The target is the outer-membrane lipoprotein carrier protein: MFVLKARHLMAAGLVSLAAWSAGAQAGAIEQLNAFVSNVTTARGEFVQRQVKGGANGSPLRVAGTSSGDFTFSRPGRFVWRYLKPYEQQLSADGQMLYIYDKDLSQVTERKLDASLGSSPAAILFGSNDLAKNFVLKEGGTKDGIDWVELTPKAKDTQFERVAIGFRAGELEGMELRDAFGNTTLLTFSHIQKNPQLPASAFRFVPPKGADVIKQ

The starting binder is a nanobody, numbered sequentially along its chain: EVQLVESGGGLVQPGGSLRLSCAASGFTISRNSMSWVRQAPGKGLEWIGRIKTGGSTDYNPSLKSLVTISRDNSKNTLYLQMNSLRAEDTATYYCAKDLFPSATPFFGLGSYYWGQGTTVTVSS

Predicted starting complex, target first:
């Protein structure tokens, strides 16, 4: 009698796994591809959290928080501003990446292609051919958010994988796991898709008196 | 003015140990993420590890068993302890201030403000 019940539980388990994937009208991969294909420019706000805990049943805790805003024009043009707790800015004009530390009055210049590459930022700011640099895998649905997992094809990157979450086609957040086991959460808000942007939006001029370091 | 000055390099026999120092001025080392980076002759840069503001460390997995990063906040000084050195550890070693440690997870490798470097030669 119990043997028949155990076999029914096995069958129910297999059906349950299939059922969860059938709940999404568009999977997270399709939502990501649509976002990358249809959103050429954007602006919005972000909150970035470093997370600790979760091992051996311990609760997750926020170890650090940063926030700010962003503007981008794909491919390769963006302004990403950390506003709190410290002011730092990353600006890309399509060729060069400028990294401005306000507290040090320093600007670092780097070639954009070498910096963006297969980084998580390339998902938002790079080319719309994500399969060139990443392996994409459906991560399932949790709390109404559809997740896609991206693993870089390059082996010497500083990150292990990225998860990107969509709620009904809208970019909700990212989970960034580096090669060292650290986790960073990005939450997006107030995203405006395809705004009109002035030609000067991505032009960076080092502030007067700043030290410029070329790398 | 920000300065990073590495010292403690030199000639060491294979299997030996060496401790490098990095004296920092113009900023508080404990309020910053600090890294060690090396460059072997004719090779690209290799990140060794970091000590974060809270004192925890991350290491390059290929070097983790060979190195220990520490700091003395009262001396504003960063240290790299290296053990069981091999010929392939011959390099110029740089102390580095991570300019945007918050940006590293999203944008990949962060930008660094570099020290002058100190040369380690491992030779029998």
């Amino acid at each position: 009698m119990f043997v028949l019940k155990a076999r029914h539980l096995m069958a129910a388990g297999l059906v349950s796994l299939a059922a969860w994937s059938a709940g999404a009208q568009a999977g997270a991969i399709e939502q990501l591809n649509a976002f990358v294909s249809n959103v050429t420019t954007a602006r919005g706000e972000f909150v970035q959290r470093q997370v600790k805990g979760g091992a051996n049943g311990s609760p997750l805790r926020v170890a650090g928080t940063s926030s700010g805003d962003f503007t981008f024009s794909r491919p390769g043009r963006f302004v990403w501003r950390y506003l709190k707790p410290y002011e730092q800015q990353l600006s890309a004009d399509g060729q060069m990446l400028y990294i401005y530390d306000k507290d040090l009055s320093q600007v670092t210049e780097r070639k954009l292609d070498a910096s963006l590459g297969s980084s998580p930022a390339a998902i938002l700011f790079g080319s719309n051919d994500l399969a060139k640099n990443f392996v994409l895998k459906e991560g399932g649905t949790k709390d109404g958010i559809d997740w896609v997992e991206l693993t870089p094809k390059a082996k010497d990157t500083q990150f292990e994988r990225v998860a990107i979450g969509f709620r009904a086609g809208e970019l909700e957040g990212m989970e960034l796991r580096d090669a060292f086991g650290n986790t960073t959460l990005l939450t997006f808000s107030h995203i405006q898709k395809n705004p009109q942007l002035p030609a000067s939006a991505f032009r960076f001029v080092p502030p007067k008196g700043a030290d410029v370091i070329k790398q | 003015e920000v300065q990073l000055v590495e010292s403690g390099g030199g000639l060491v026999q294979p299997g030996g140990s060496l401790r490098l120092s990095c004296a920092a001025s113009g900023f508080t080392i404990s309020r910053n993420s600090m890294s060690w980076v090396r460059q072997a002759p004719g090779k690209g840069l290799e990140w060794i590890g970091r000590i974060k503001t809270g004192g925890s460390t991350d290491y390059n997995p290929s070097l983790k068993s060979l190195v220990t990063i520490s700091r003395d906040n009262s001396k504003n000084t960063l240290y790299l302890q290296m053990n069981s050195l091999r010929a392939e550890d011959t390099a110029t070693y740089y102390c580095a201030k991570d300019l945007f440690p918050s940006a590293t997870p999203f944008f990949g490798l962060g930008s660094y403000y570099w020290g002058q470097g100190t040369t380690v030669t491992v030779s029998s």

All structures and effects on binding described here come from computed models of the complex, not from measurements.

The first mutant is Y59N, in CDR2, where the tyrosine only grazes target F180. The change is predicted to be tolerated, with no gain, so Y59 stays. The asparagine is just as peripheral, which probably explains the indifference, although binder D58 now sits near the like charge of target D178.

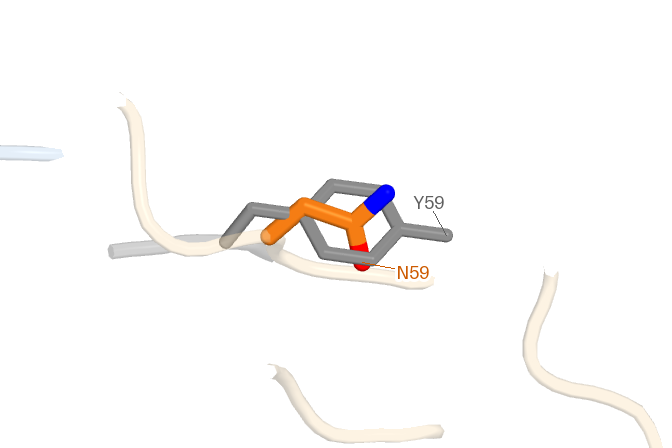
Y59N, with the old side chain in gray and the new in orange; target residues, blue in close-ups, are too distant to be drawn here. The close-ups each come from a single predicted structure, whose polar contacts are dashed; the text goes by what most predictions agree on, which may be fewer bonds.

Y113D replaces a CDR3 tyrosine that rests against target Q106 and I213. Predicted binding is about the same, and the baseline stands. The aspartate only brushes target Q215, the pose shifts, and binder L99 loses its backbone hydrogen bond to target Q88. The ring's packing appears dispensable in this design.

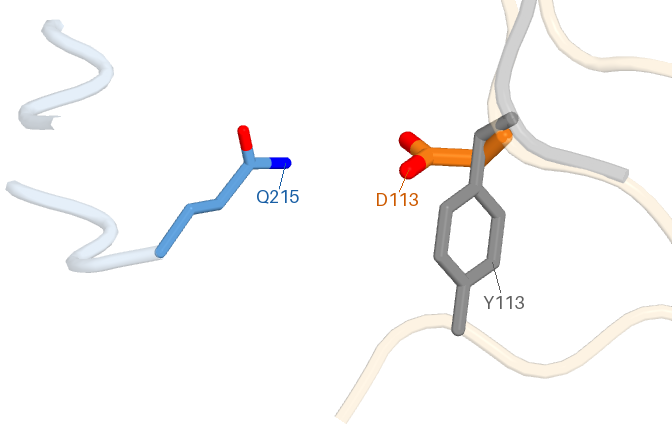
Y113D beside target Q215, with the old binder superposed on the new pose.

G110T adds a side chain to a CDR3 glycine in light contact with target R110. This mutant outperforms the start in silico and becomes the baseline. The threonine merely skims target Q158, so contacts do not explain the gain; a β-branched residue may help by limiting the loop's flexibility.

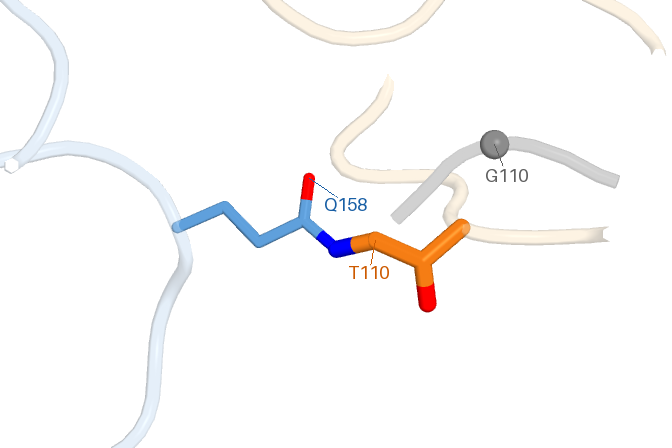
G110T, shown with target Q158.

F106Y puts a hydroxyl on a CDR3 ring nestled among target W80, P120, A121, L124, F125, M174, L176 and L186, with a main-chain hydrogen bond to A121. The change is expected to reduce affinity and is dropped. No reliable pose emerges, so its contacts are uncertain, but such a greasy pocket would plausibly penalize both the extra length and a buried polar group.

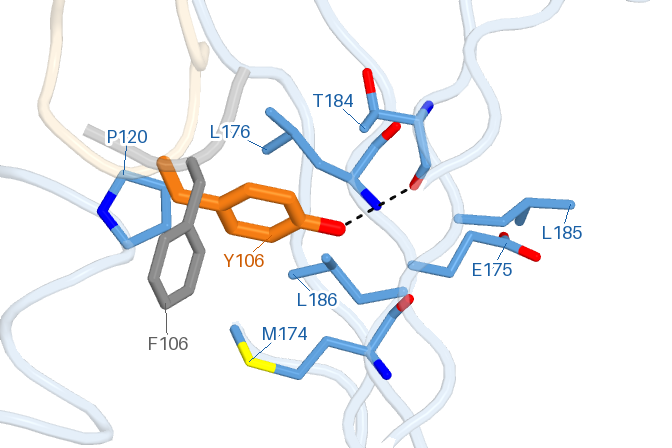
F106Y among target P120, M174, L176, T184 and L186.

S102T adds a methyl to a CDR3 serine that lies against target Y82 and makes backbone hydrogen bonds to target Q48 and Y82. The prediction is essentially unchanged, and serine is retained. Threonine keeps the same interactions, probably because the bonds depend on the main chain. Nearby, binder F100 trades target Q88 and D101 for T108.

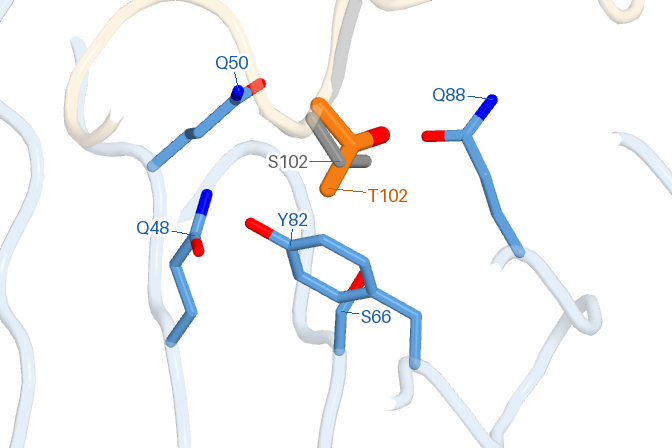
S102T with target Q48, Q50, S66, Y82 and Q88.

L109W enlarges a CDR3 leucine that contacts target L97. The mutant is expected to be a much stronger binder, and W109 joins T110 in the baseline. The indole lies against target Q158 and the nanobody repositions, bringing its V2, P61 and L99 onto target I213, F180 and I99, respectively. Hydrogen bonds from binder K52 to target N182 and from binder L99 to target Q88 are lost. The benefit may therefore come as much from new nonpolar packing across the interface as from the tryptophan itself.

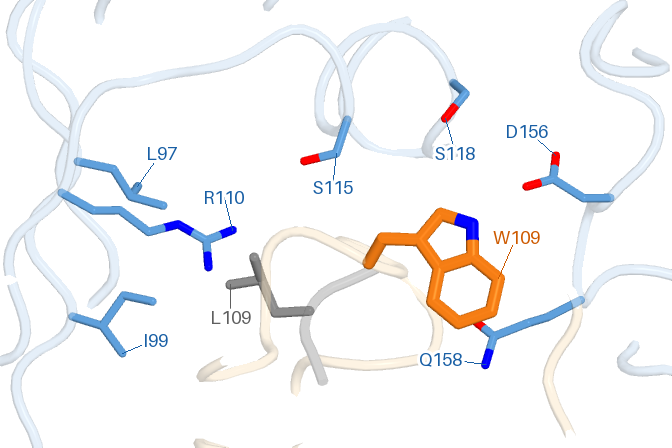
L109W with target L97, I99, R110, S115 and Q158.

F100L trims a CDR3 ring that touches target Q88, L90, I99, Y100 and D101. This is predicted to be advantageous and is carried forward. Leucine keeps those partners except Y100. Elsewhere, binder R50 takes over from P61 against target F180, and binder W109 gains a backbone hydrogen bond to target R110. A smaller hydrophobe may let the loop settle more comfortably against these strands.

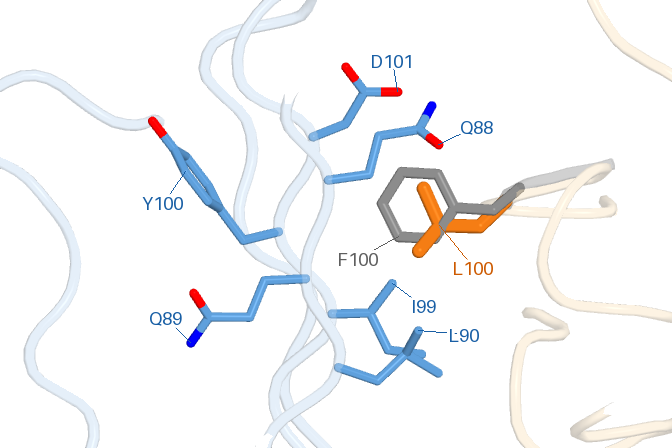
F100L against target Q88, L90, I99, Y100 and D101.

Y112D places an acid in CDR3 where the tyrosine lightly touches target R110, Q158 and Q215. The mutant underperforms badly in silico and is discarded. The aspartate hydrogen-bonds to target Q106, and binder W109 gains a backbone bond to target Q158, but binder V2, W47 and R50 come off target I213, Q158 and F180, respectively. The tyrosine perhaps supports a loop arrangement on which those other contacts depend.

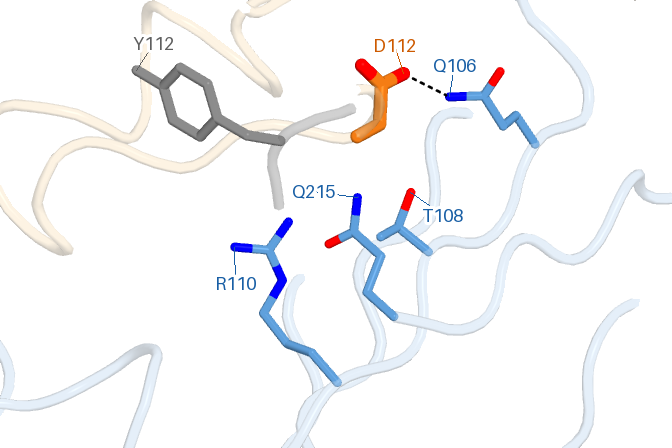
Y112D with target Q106, T108, R110 and Q215, the old binder overlaid on the new pose.

T104V swaps a hydroxyl for a methyl on a CDR3 residue at the fringe of target Q158 and F159. It is predicted to be neutral and is not adopted. Valine stays equally marginal. Binder N60 and P61 replace D58 on target F180, and binder K97 bonds to target Q106 as W109 loses its bond to target R110, exchanges that may roughly cancel.

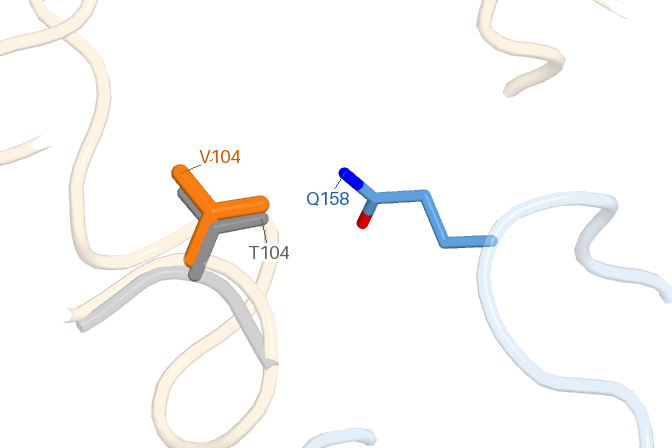
T104V near target Q158.

A103P alters a CDR3 alanine tucked against target Y82 and L90. The change is predicted to be severely damaging, so alanine stays. The complex cannot be modelled with confidence, leaving no contacts to interpret. Proline removes the amide hydrogen and restricts the backbone, and either could disturb the stretch leading to binder F106 and F107.

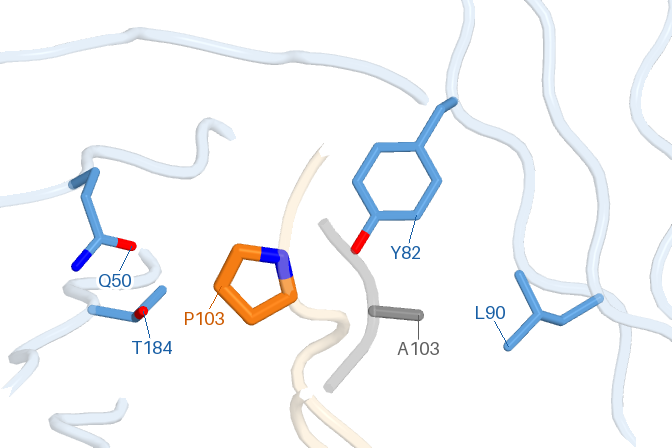
A103P with target Q50, Y82, L90 and T184.

L99A shortens a CDR3 leucine that lies across target I99 and T108. A far weaker binder is expected, and the baseline keeps its leucine. Alanine scarcely reaches target I99 and D101, and in the shifted pose binder V2, R50 and F107 lose target I213, F180 and L116, respectively. The leucine's bulk probably braces the loop against the sheet and helps orient the whole nanobody.

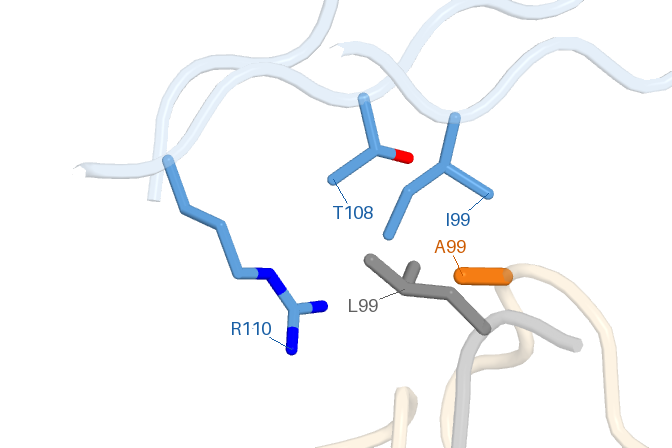
L99A facing target I99, T108 and R110.

P101S replaces a CDR3 proline that has no consistent contact with the target. The change is expected to enhance affinity and enters the baseline. Serine sits against target Y86 and hydrogen-bonds to target Q88 through both backbone and side chain. Binder L99 regains its backbone bond to Q88, binder R50 forms a salt bridge with target D178, and binder D58 bonds to target N182, although binder L100 leaves target Q88, I99 and D101. A small, more flexible residue able to donate hydrogen bonds seems to suit this polar patch better than proline.

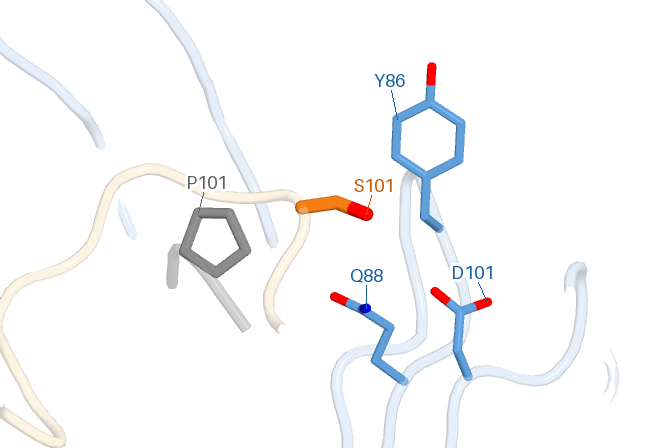
P101S with target Y86, Q88 and D101, the old binder superposed on the new pose.

Y112D is now made on the baseline containing S101, where the tyrosine has a backbone hydrogen bond to target R110. Again predicted affinity falls sharply, and Y112 is kept. The aspartate lies against target Q215, and binder P61 and P105 pick up target F180 and T184. However, binder V2 leaves target I213, and the binder's R50 salt bridge and L99 backbone bond disappear. The same result in both backgrounds suggests a structural role for the ring, though its loss cannot be separated from the added charge.

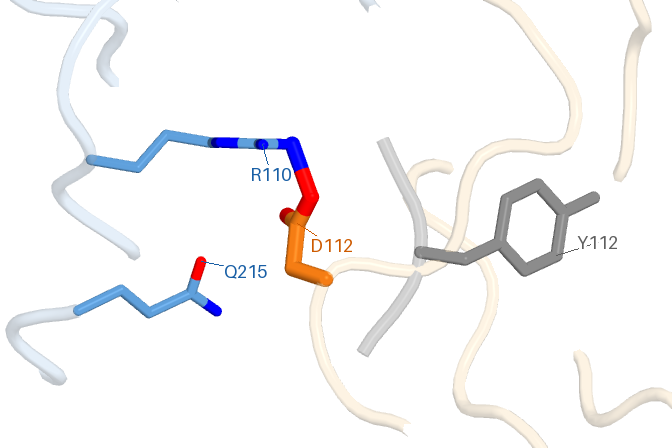
Y112D with target R110 and Q215, the old binder overlaid on the new pose.

F106L puts an aliphatic side chain in place of the CDR3 ring surrounded by target W80, P120, A121, F125, M174, L176 and L186. It is predicted to be tolerated, without advantage, so phenylalanine remains. Leucine loses F125 and M174 but preserves the other contacts and the main-chain bond to A121. Taken with F106Y, this suggests that the pocket cares more about a nonpolar fit than about aromaticity.

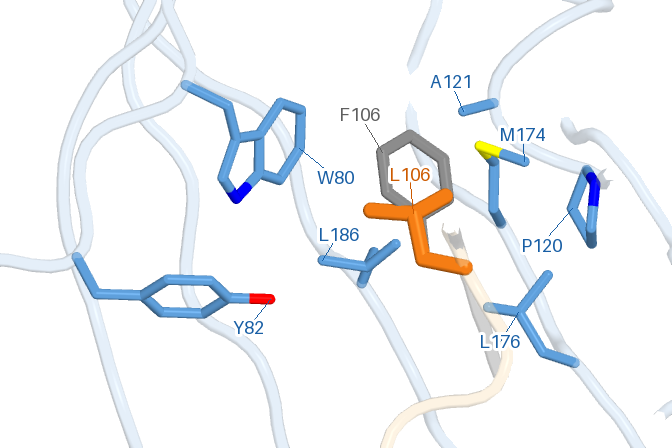
F106L among target W80, P120, A121, M174, L176 and L186.

S111V changes a CDR3 serine that just reaches target L90 and I99. In silico the mutant underperforms by a wide margin and is set aside. Valine does pack against target I99 and R110, but the pose moves. Binder V2 slides from target I213 to L104, binder R31 meets target Y86 and pairs with target D103, and binder W47 and R50 lose target Q158 and F180. The branched side chain may act as a wedge, gaining local contact at the expense of the overall fit.

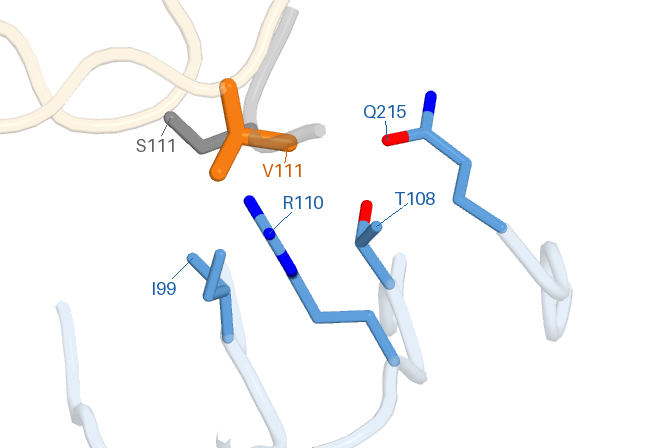
S111V with target I99, T108, R110 and Q215, the old binder superposed on the new pose.

R31K exchanges basic residues in CDR1, where the arginine has no persistent target partner. No real change in affinity is expected, and the baseline holds. Lysine is equally unengaged, as one might expect of a conservative swap away from the interface. A new backbone hydrogen bond from binder G108 to target Q158 brings no evident benefit.

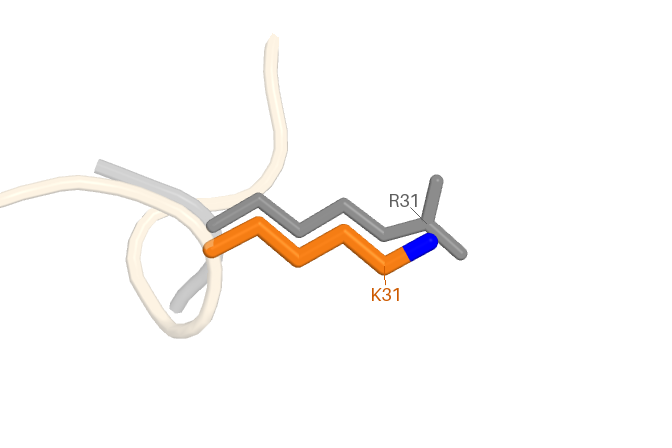
R31K, with no target residue near enough to be drawn.

G108P constrains a CDR3 glycine that skirts target S119 and Q158. This is expected to reduce affinity greatly and is not kept. Proline contacts target S119, P120 and F159, and the pose shifts, placing binder W109 on target L97 and S115. Meanwhile binder W47 loses target Q158, and binder R50 loses both target D178 and F180. The loop probably needs glycine's backbone freedom or its small size here.

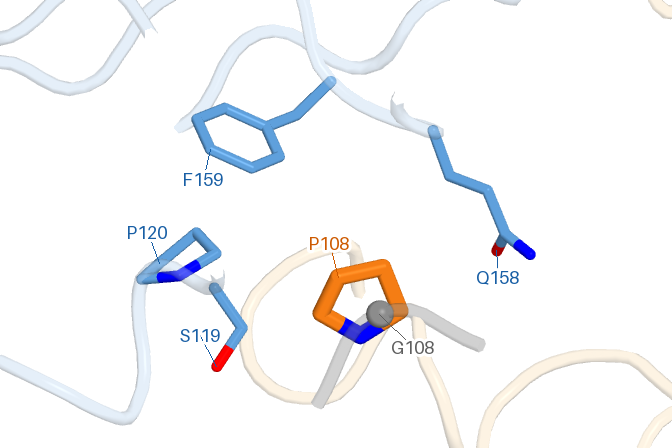
G108P beside target S119, P120, Q158 and F159.

G108D gives a carboxylate to the same glycine, with its slight contacts to target S119 and Q158. The mutant is expected to be a weaker binder, though less drastically than with proline, and glycine stays. Aspartate fits against target S119, T157, Q158 and F159 and hydrogen-bonds to the backbone and side chain of Q158. Binder N60 and P61 reach target F180, yet binder W47 and R50 again lose their packing on Q158 and F180. Both substitutions add local contacts and still do worse, suggesting that a side chain here disturbs how the nanobody sits.

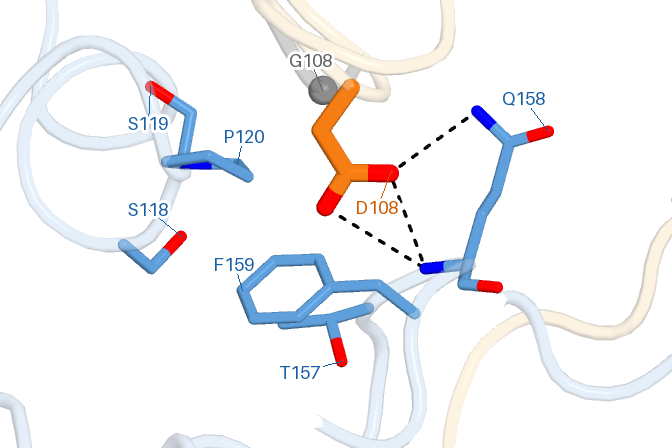
G108D with target S119, P120, T157, Q158 and F159.

The best design overall is F100L/P101S/L109W/G110T, which has a confidently modelled interface and is expected to be a far stronger binder than the start: EVQLVESGGGLVQPGGSLRLSCAASGFTISRNSMSWVRQAPGKGLEWIGRIKTGGSTDYNPSLKSLVTISRDNSKNTLYLQMNSLRAEDTATYYCAKDLLSSATPFFGWTSYYWGQGTTVTVSS

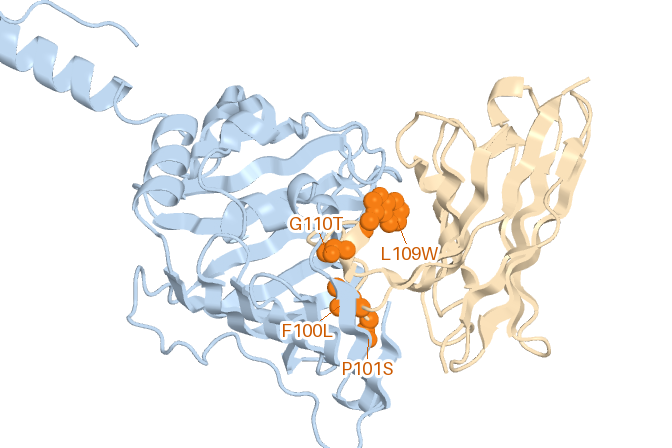
The final complex, with the target in pale blue, the binder in pale orange and the side chains that differ from the start as orange spheres.

For this target, the predictions favor a CDR3 that buries nonpolar side chains at 106 and 107 in the pocket lined by target F78, W80, L90, A121, F125, L176 and L186. Phenylalanine or leucine serves at binder 106, while F107 is untested. Around that core they favor leucine at binder 99 and 100 against the sheet, serine at 101 to hydrogen-bond with target Q88, tryptophan at 109 against target Q158, and threonine at 110. Outside the loop, binder W47, R50 and D58 engage the target's Q158, D178, F180 and N182, and binder V2 rests on target I213; losses among these contacts repeatedly accompany weaker predicted binding.

Binder positions 31, 59, 102, 104 and 113 accept the changes tried without improving. The models disfavor tyrosine at 106, proline at 103, truncation of L99, proline or aspartate in place of G108, valine in place of S111, and aspartate in place of Y112. Above all, they favor keeping the small residues that appear to let CDR3 seat itself, since extra local contact does not pay when the rest of the interface is pulled out of place.